The target is YceD, a bacterial protein named for its role in the accumulation of large ribosomal RNA. Its site combines helices, a strand and loops, with hydrophobic side chains lying among acidic ones.

Target sequence: MSAQAVIDPLRFAKTGESLAGAVDLASLPRLQDRLAKAEGQARYRLTGQGSETRKPSLHLQVEAELHLVCQRCLEPYPFRLEMDATLLLARNEAELAAWEEADPLCEGLVAEAQLDVLALVEDEILLGLPMVPKHPEGECPERA

Starting minibinder, 64 residues in four helices: SELERAMAEWRRLYPRAYDYFIDQFDLSKNPRELLEEVLAIEPGARRQFISVRRAYRREVRRSR

Co-folded model of the target and the binder:
């Protein structure tokens, strides 16, 4: 059964569940205008973490080989994505805001009853892309 | 947009750190490591890094 993971994130975290899978890059709608071509898959692993003494969180790992469009020369180039994120699960917006005030680099989500795992994976892929993709220095093809 | 304004302010105040961030950053890195790289170029750019990163994360979440 492919890719129908909707979870209760607080329960997932408290029970220490784990799930892994792959998603076709072509099926990720928000990614399409960032890709030169949508071949291949992103592989991911999501693990719940939490205890009586630690805030509940989700640990998300994503790997993908992407083809981005260089903004200097407008030609495609390969880009290897490796994301490793820990996302704290706040019970409401006020709790999340308080955490962000205490630690400006805090990464968290408000934990709603249903979390679409593939939407979360797509978020983290988007966040892991260069803001202005470019070939490594000196690797743009020459203009004709 | 909030992101565009934050980027423009960063570019105005700390252009070398901004150029490094735009040209050579891999945002898949741990954000604390990424911040350290930015500050190694221009230590004053801390607030701009936080603002741009936060605005970008908000934009992505809003696009769902």
């Amino acid at each position: 059964m492919s890719a129908q993971a909707v979870i209760d994130p607080l329960r997932f975290a408290k029970t220490g569940e784990s799930l892994a899978g792959a998603v076709d890059l072509a099926s990720l709608p928000r990614l399409q205008d960032r890709l030169a071509k949508a071949e291949g898959q992103a592989r991911y692993r999501l693990t719940g973490q939490g205890s009586e003494t630690r805030k509940p969180s989700l640990h998300l790992q994503v790997e993908a080989e992407l083809h981005l469009v260089c903004q200097r020369c407008l030609e495609p180039y390969p880009f290897r994505l490796e994301m490793d994120a820990t996302l704290l699960l706040a019970r409401n917006e006020a709790e999340l805001a308080a955490w962000e005030e205490a630690d400006p680099l805090c990464e968290g989500l408000v934990a709603e009853a249903q979390l679409d795992v593939l939407a979360l994976v797509e978020d983290e892929i988007l966040l892991g892309l260069p803001m202005v993709p470019k070939h490594p220095e000196g690797e743009c093809p020459e203009r004709a | 947009s909030e992101l565009e304004r934050a980027m423009a302010e960063w570019r105005r105040l700390y252009p070398r750190a901004y150029d490094y961030f735009i040209d050579q950053f891999d945002l898949s890195k741990n954000p604390r490591e990424l911040l350290e790289e930015v500050l190694a170029i221009e230590p004053g750019a801390r607030r701009q890094f936080i603002s741009v990163r936060r605005a970008y994360r908000r934009e992505v979440r809003r696009s769902r």

All structures and outcomes here are computed, not measured: each effect comes from comparing scores of predicted interfaces. Each design is compared with the baseline, the best design so far, and its swaps carry forward only if it becomes the new baseline. Residues belong to the binder unless marked as the target's.

## Design 1: M7R

Met7 in helix 1 rests against target Met131. With arginine there, predicted binding is essentially unchanged. Arg7 only grazes target Met131 and Val132, suggesting that the methionine contact contributes little.

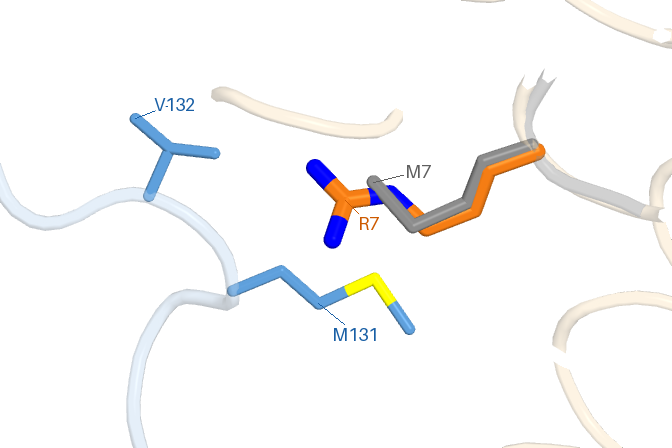
M7R near target Met131 and Val132, with the old side chain gray, the new one orange and target residues blue. Only one of the repeated predictions is pictured each time, with dashes for its possible hydrogen bonds; the text counts only contacts that most of the models share.

## Design 2: R57H and V60L

In helix 4, Arg57 forms a salt bridge with target Glu107, while Val60 touches target Asp123, Leu126 and Leu127. The pair of swaps is inferior by the score. His57 still reaches target Glu107 but lacks the salt bridge, and Leu60 loses target Asp123. Either swap could be responsible.

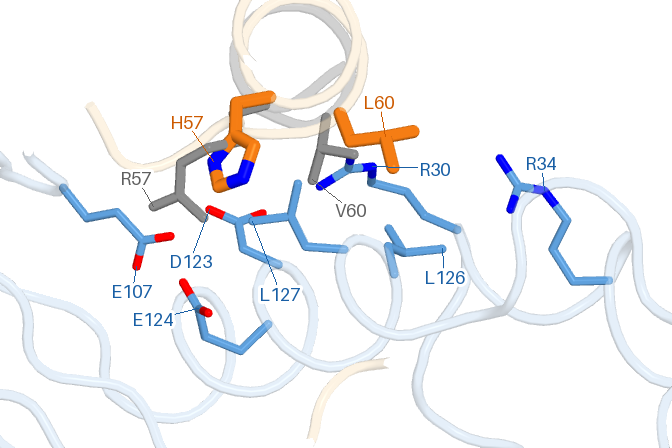
R57H and V60L among target Glu107, Asp123, Leu126 and Leu127.

## Design 3: D23E and R61S

Asp23 in helix 2 pairs with target Lys134, and Arg61 in helix 4 hydrogen-bonds to the backbone of target Gly108. Predicted binding is reduced. Glu23 hardly meets the lysine, and Ser61 has no stable partner, so the loss of either polar link may matter.

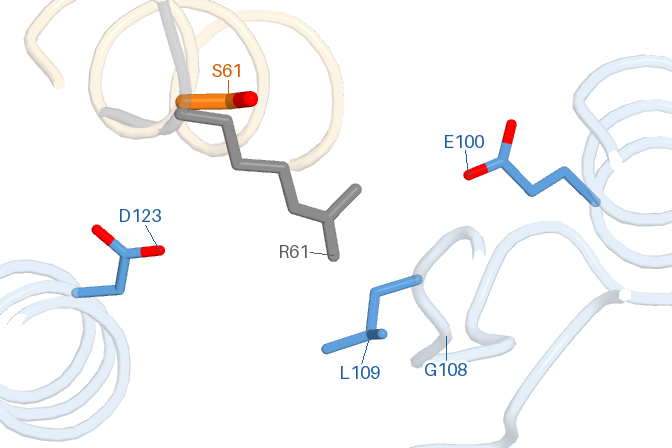
R61S near target Glu100, Gly108 and Asp123.

## Design 4: L3V and I50V

Leu3 in helix 1 touches target Met131, and Ile50 in helix 4 touches target Pro104. This design scores about level with the baseline. Val3 lets go of the target while Val50 keeps the proline contact, so the extra bulk appears dispensable.

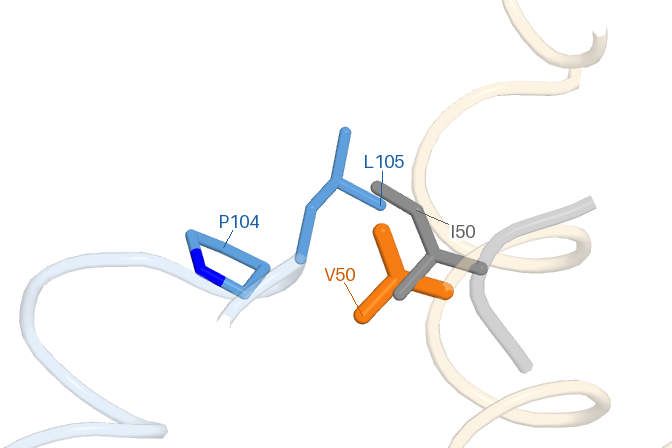
I50V beside target Pro104 and Leu105.

## Design 5: F25Y and Y56N

Phe25 in helix 2 brushes target Pro130. Tyr56 in helix 4 lies against target Leu127 and Met131 and hydrogen-bonds to the backbone of target Leu126. Predicted binding is improved, making this the baseline.

Tyr25 has no lasting contact here, and Asn56 keeps only target Met131, but Arg53 gains packing and a backbone hydrogen bond with target Leu105. A smaller residue at 56 may let helix 4 settle differently, though neither swap is tested alone.

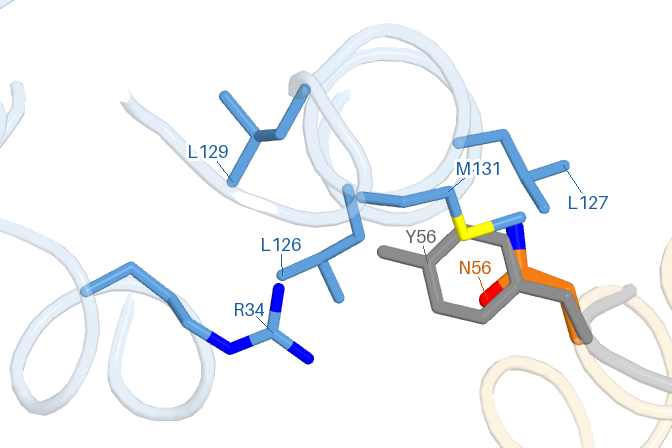
Y56N near target Leu126, Leu127 and Met131.

## Design 6: L27I and L35R

Leu27 in helix 2 sits on target Gly128 and Leu129, and Leu35 in helix 3 skims target Leu105. The result is far inferior by the score. Neither new residue holds a contact, and the binder shifts, taking Arg32 and Phe49 off target Leu105. Branching near the backbone at 27 or a charge at 35 may disturb the binder's own packing.

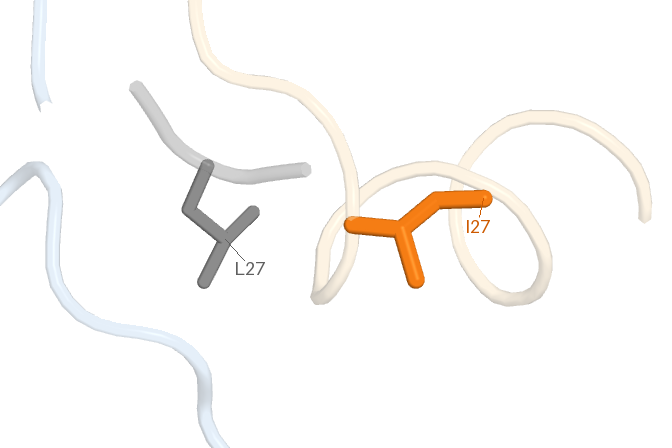
L27I, with the old binder laid onto the new pose and no target residue close enough to draw.

## Design 7: I22V and L35F

Ile22 in helix 2 contacts target Met131 and Val132, while Leu35 lies at the edge of target Leu105. Predicted binding stays about the same. Val22 retains only the valine contact, and Phe35 now leans on the leucine. A loss and a gain may cancel, or both may be minor.

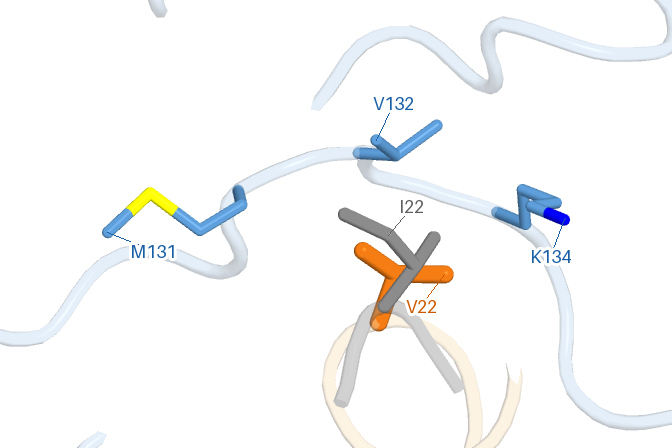
I22V beside target Met131, Val132 and Lys134.

## Design 8: I50M and R54H

Ile50 rests on target Pro104, and Arg54, a helical turn away, only just reaches target Glu100 and Pro104. Predicted binding is sharply reduced. Met50 keeps the proline and His54 meets the glutamate, while Arg53 loses its hydrogen bond to target Leu105. Removing positive charge near an acidic patch may hurt, but the contacts hardly explain so large a drop.

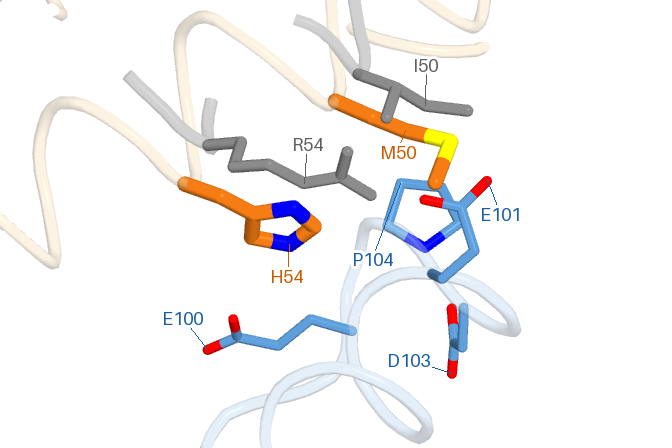
I50M and R54H near target Glu100, Asp103 and Pro104.

## Design 9: L27Y and R53F

Leu27 touches target Gly128 and Leu129. Arg53 forms a salt bridge with target Glu107 and hydrogen bonds to the backbone of target Pro104 and Leu105. This design is superior by the score and becomes the baseline.

Tyr27 finds no steady partner, while Phe53 lies against target Leu105 and Glu107. Arg54 now makes a salt bridge with target Glu100 and a hydrogen bond to the backbone of target Pro104. Plausibly the ring supplies packing while its neighbor takes over the polar role, although L27Y may also contribute.

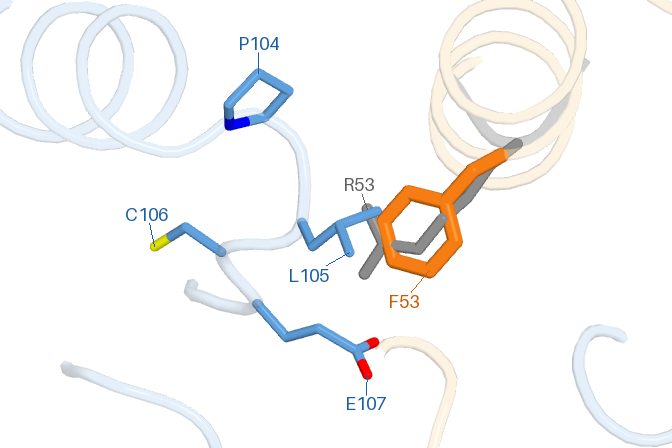
R53F against target Pro104, Leu105, Cys106 and Glu107.

## Design 10: M7R

Met7 still touches target Met131 when this swap is repeated on the current baseline. The score hardly moves. Arg7 keeps the contact, probably through the hydrocarbon part of its side chain.

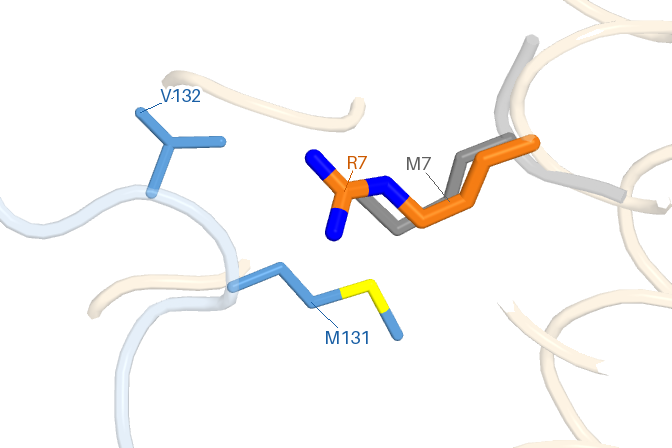
M7R beside target Met131 and Val132.

## Design 11: R54F and R64Y

Arg54 links to target Glu100 and the backbone of target Pro104 and Cys106. The terminal Arg64 pairs with target Asp123, close to the like charge of target Arg30. Predicted binding is greatly reduced. Each ring touches the same acid as its predecessor but cannot form a salt bridge, so packing seems a poor substitute at one or both positions.

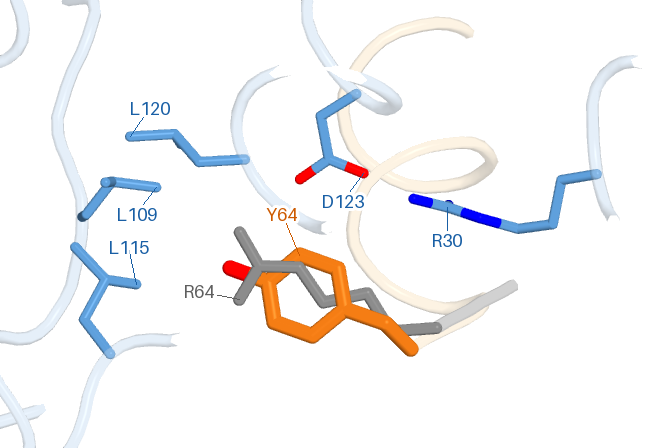
R64Y near target Arg30, Leu120 and Asp123.

## Design 12: N56I and R61N

Asn56 touches target Met131, and Arg61 now pairs with target Glu100. By the score, this design is far inferior. Ile56 adds contact with target Leu127, but Asn61 merely grazes target Asp123, and the glutamate loses its salt bridges to both binder positions 54 and 61. Phe21 and Ile22 also lose some packing. These losses probably outweigh the gain, though the swaps cannot be separated.

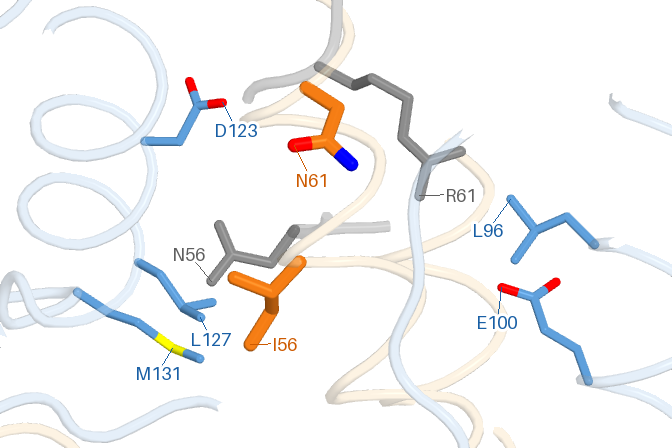
N56I and R61N among target Glu100, Asp123, Leu127 and Met131.

## Design 13: R57Q

Arg57 forms a salt bridge with target Glu107 and lies along target Leu127. Glutamine leaves predicted binding about unchanged. It hydrogen-bonds to the glutamate and still covers the leucine, suggesting that a long polar side chain suffices without a charge.

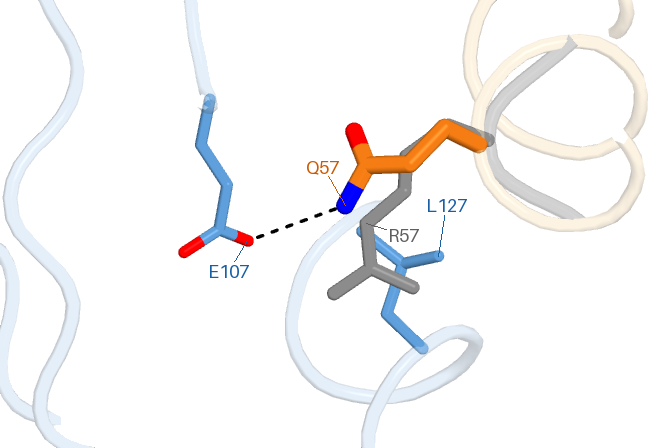
R57Q beside target Glu107 and Leu127.

## Design 14: V60K

Val60 touches target Asp123, Leu126 and Leu127, and its backbone hydrogen-bonds to target Arg30. The swap is roughly neutral by the score. Although close to the like charge of target Arg34, Lys60 preserves the backbone bond and both leucine contacts, which may be enough.

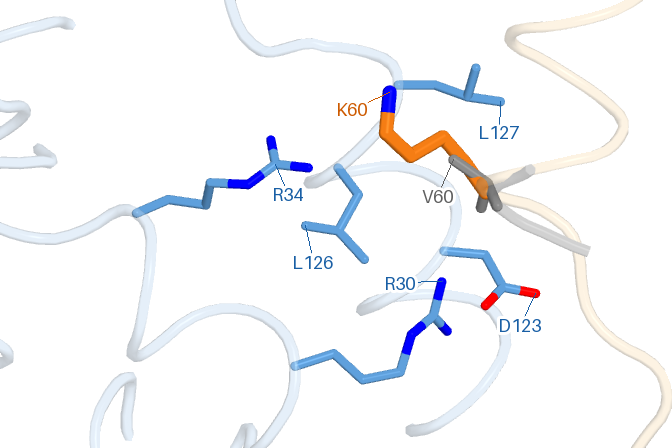
V60K among target Arg30, Arg34, Leu126 and Leu127.

## Design 15: R54G

Arg54 ties helix 4 to target Glu100, Pro104 and Cys106. With glycine, predicted binding is severely reduced. The binder adopts a different pose, leaving Gly54 in faint contact with target Arg30, Arg34 and Leu126. The arginine likely anchors the pose, and glycine may also loosen the helix.

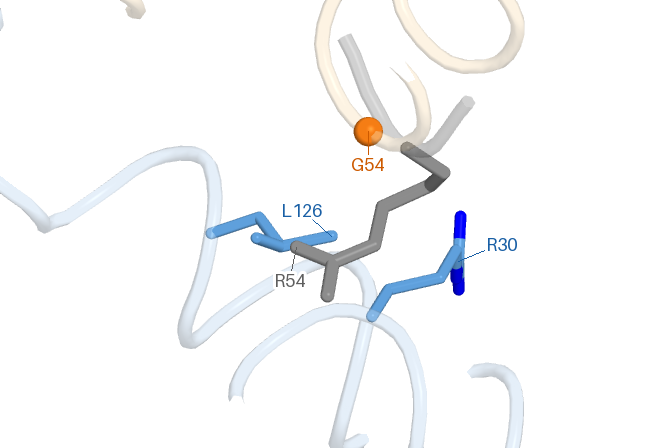
R54G near target Arg30 and Leu126, with the old binder laid onto the new pose.

## Design 16: R54L

Leucine now replaces the same arginine, the partner of target Glu100, Pro104 and Cys106. The design is inferior by the score. Leu54 keeps the proline contact but makes neither the salt bridge nor the hydrogen bonds. Hydrophobic bulk apparently does only part of arginine's job.

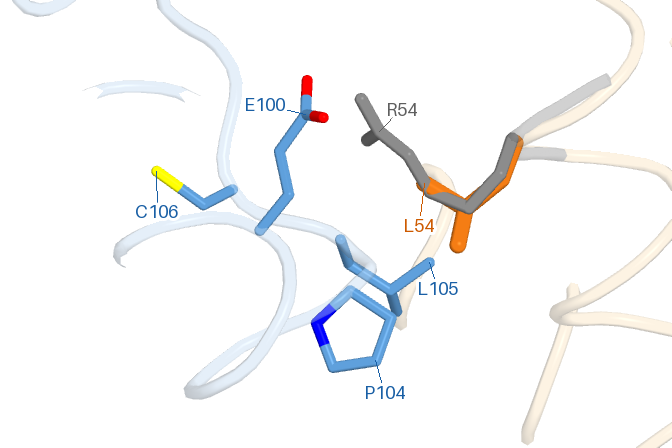
R54L near target Glu100, Pro104 and Cys106.

## Design 17: V52A

Val52 in helix 4 makes only glancing contact with target Met131. Predicted binding is much as before. Ala52 loses that touch while Leu3 and Tyr27 reach the methionine, so the valine seems unnecessary.

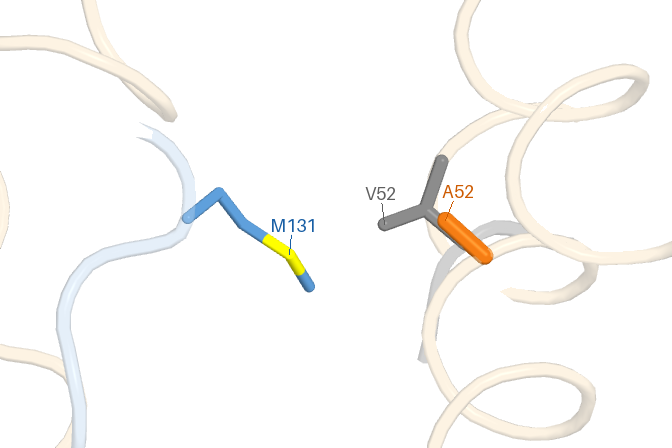
V52A near target Met131.

## Design 18: D26A

Asp26 in helix 2 sits against target Phe79 and Pro130. Alanine is superior by the score and joins the baseline. It keeps both contacts, while Tyr27 reaches target Phe79 and Lys29 gains a salt bridge with target Glu82. Shielding a carboxylate from water is costly, so a methyl group probably suits this nonpolar patch better.

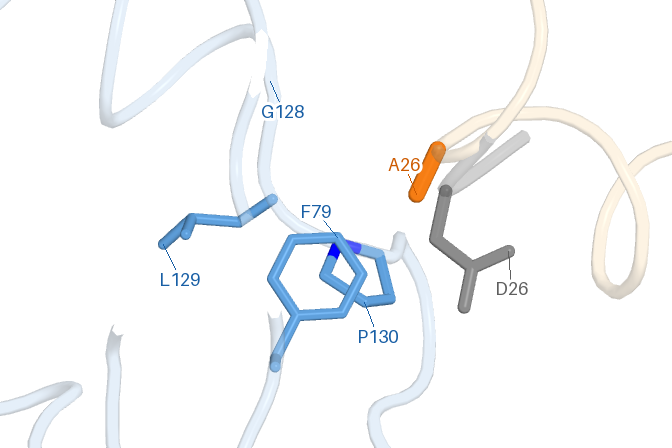
D26A against target Phe79 and Pro130.

## Design 19: A26Y and L35V

Ala26 contacts target Phe79 and Pro130, and Leu35 grazes target Leu105. Predicted binding is strongly reduced. The new residues keep those partners, but Ile22 loses target Met131 and Tyr27 loses target Phe79. The large ring may crowd helix 2, though valine could also weaken helix 3.

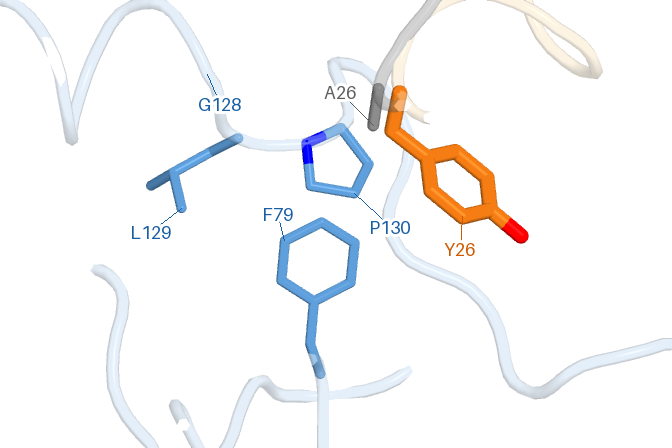
A26Y against target Phe79 and Pro130.

## What the target wants

Design 18 is the best overall, carrying F25Y, D26A, L27Y, R53F and Y56N. It is far superior to the start by the score, and its interface is predicted with confidence.

Final sequence: SELERAMAEWRRLYPRAYDYFIDQYAYSKNPRELLEEVLAIEPGARRQFISVFRANRREVRRSR

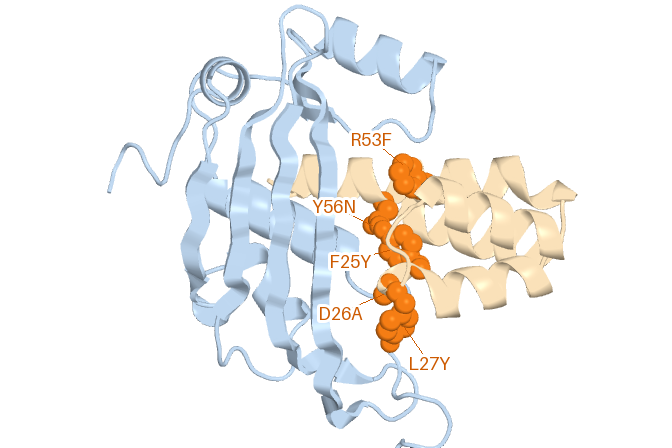
The final complex, with the target pale blue, the binder pale orange and side chains that differ from the start as orange spheres.

The predictions most clearly favor arginine at binder position 54, where it reaches both target Glu100 and the backbone of target Pro104 and Cys106. They also favor a small nonpolar residue at 26, against target Phe79 and Pro130.

Paired swaps give less certain support to phenylalanine at 53, asparagine at 56, tyrosines at 25 and 27, and arginines at 61 and 64 facing target Glu100 and Asp123. Position 57 accepts arginine or glutamine, position 60 accepts valine or lysine, and positions 7 and 52 tolerate the swaps tried.

The predictions argue against replacing Arg54 or placing aspartate at 26 and, more tentatively, against a bulky ring at 26, a charge at 35 or a short side chain at 61.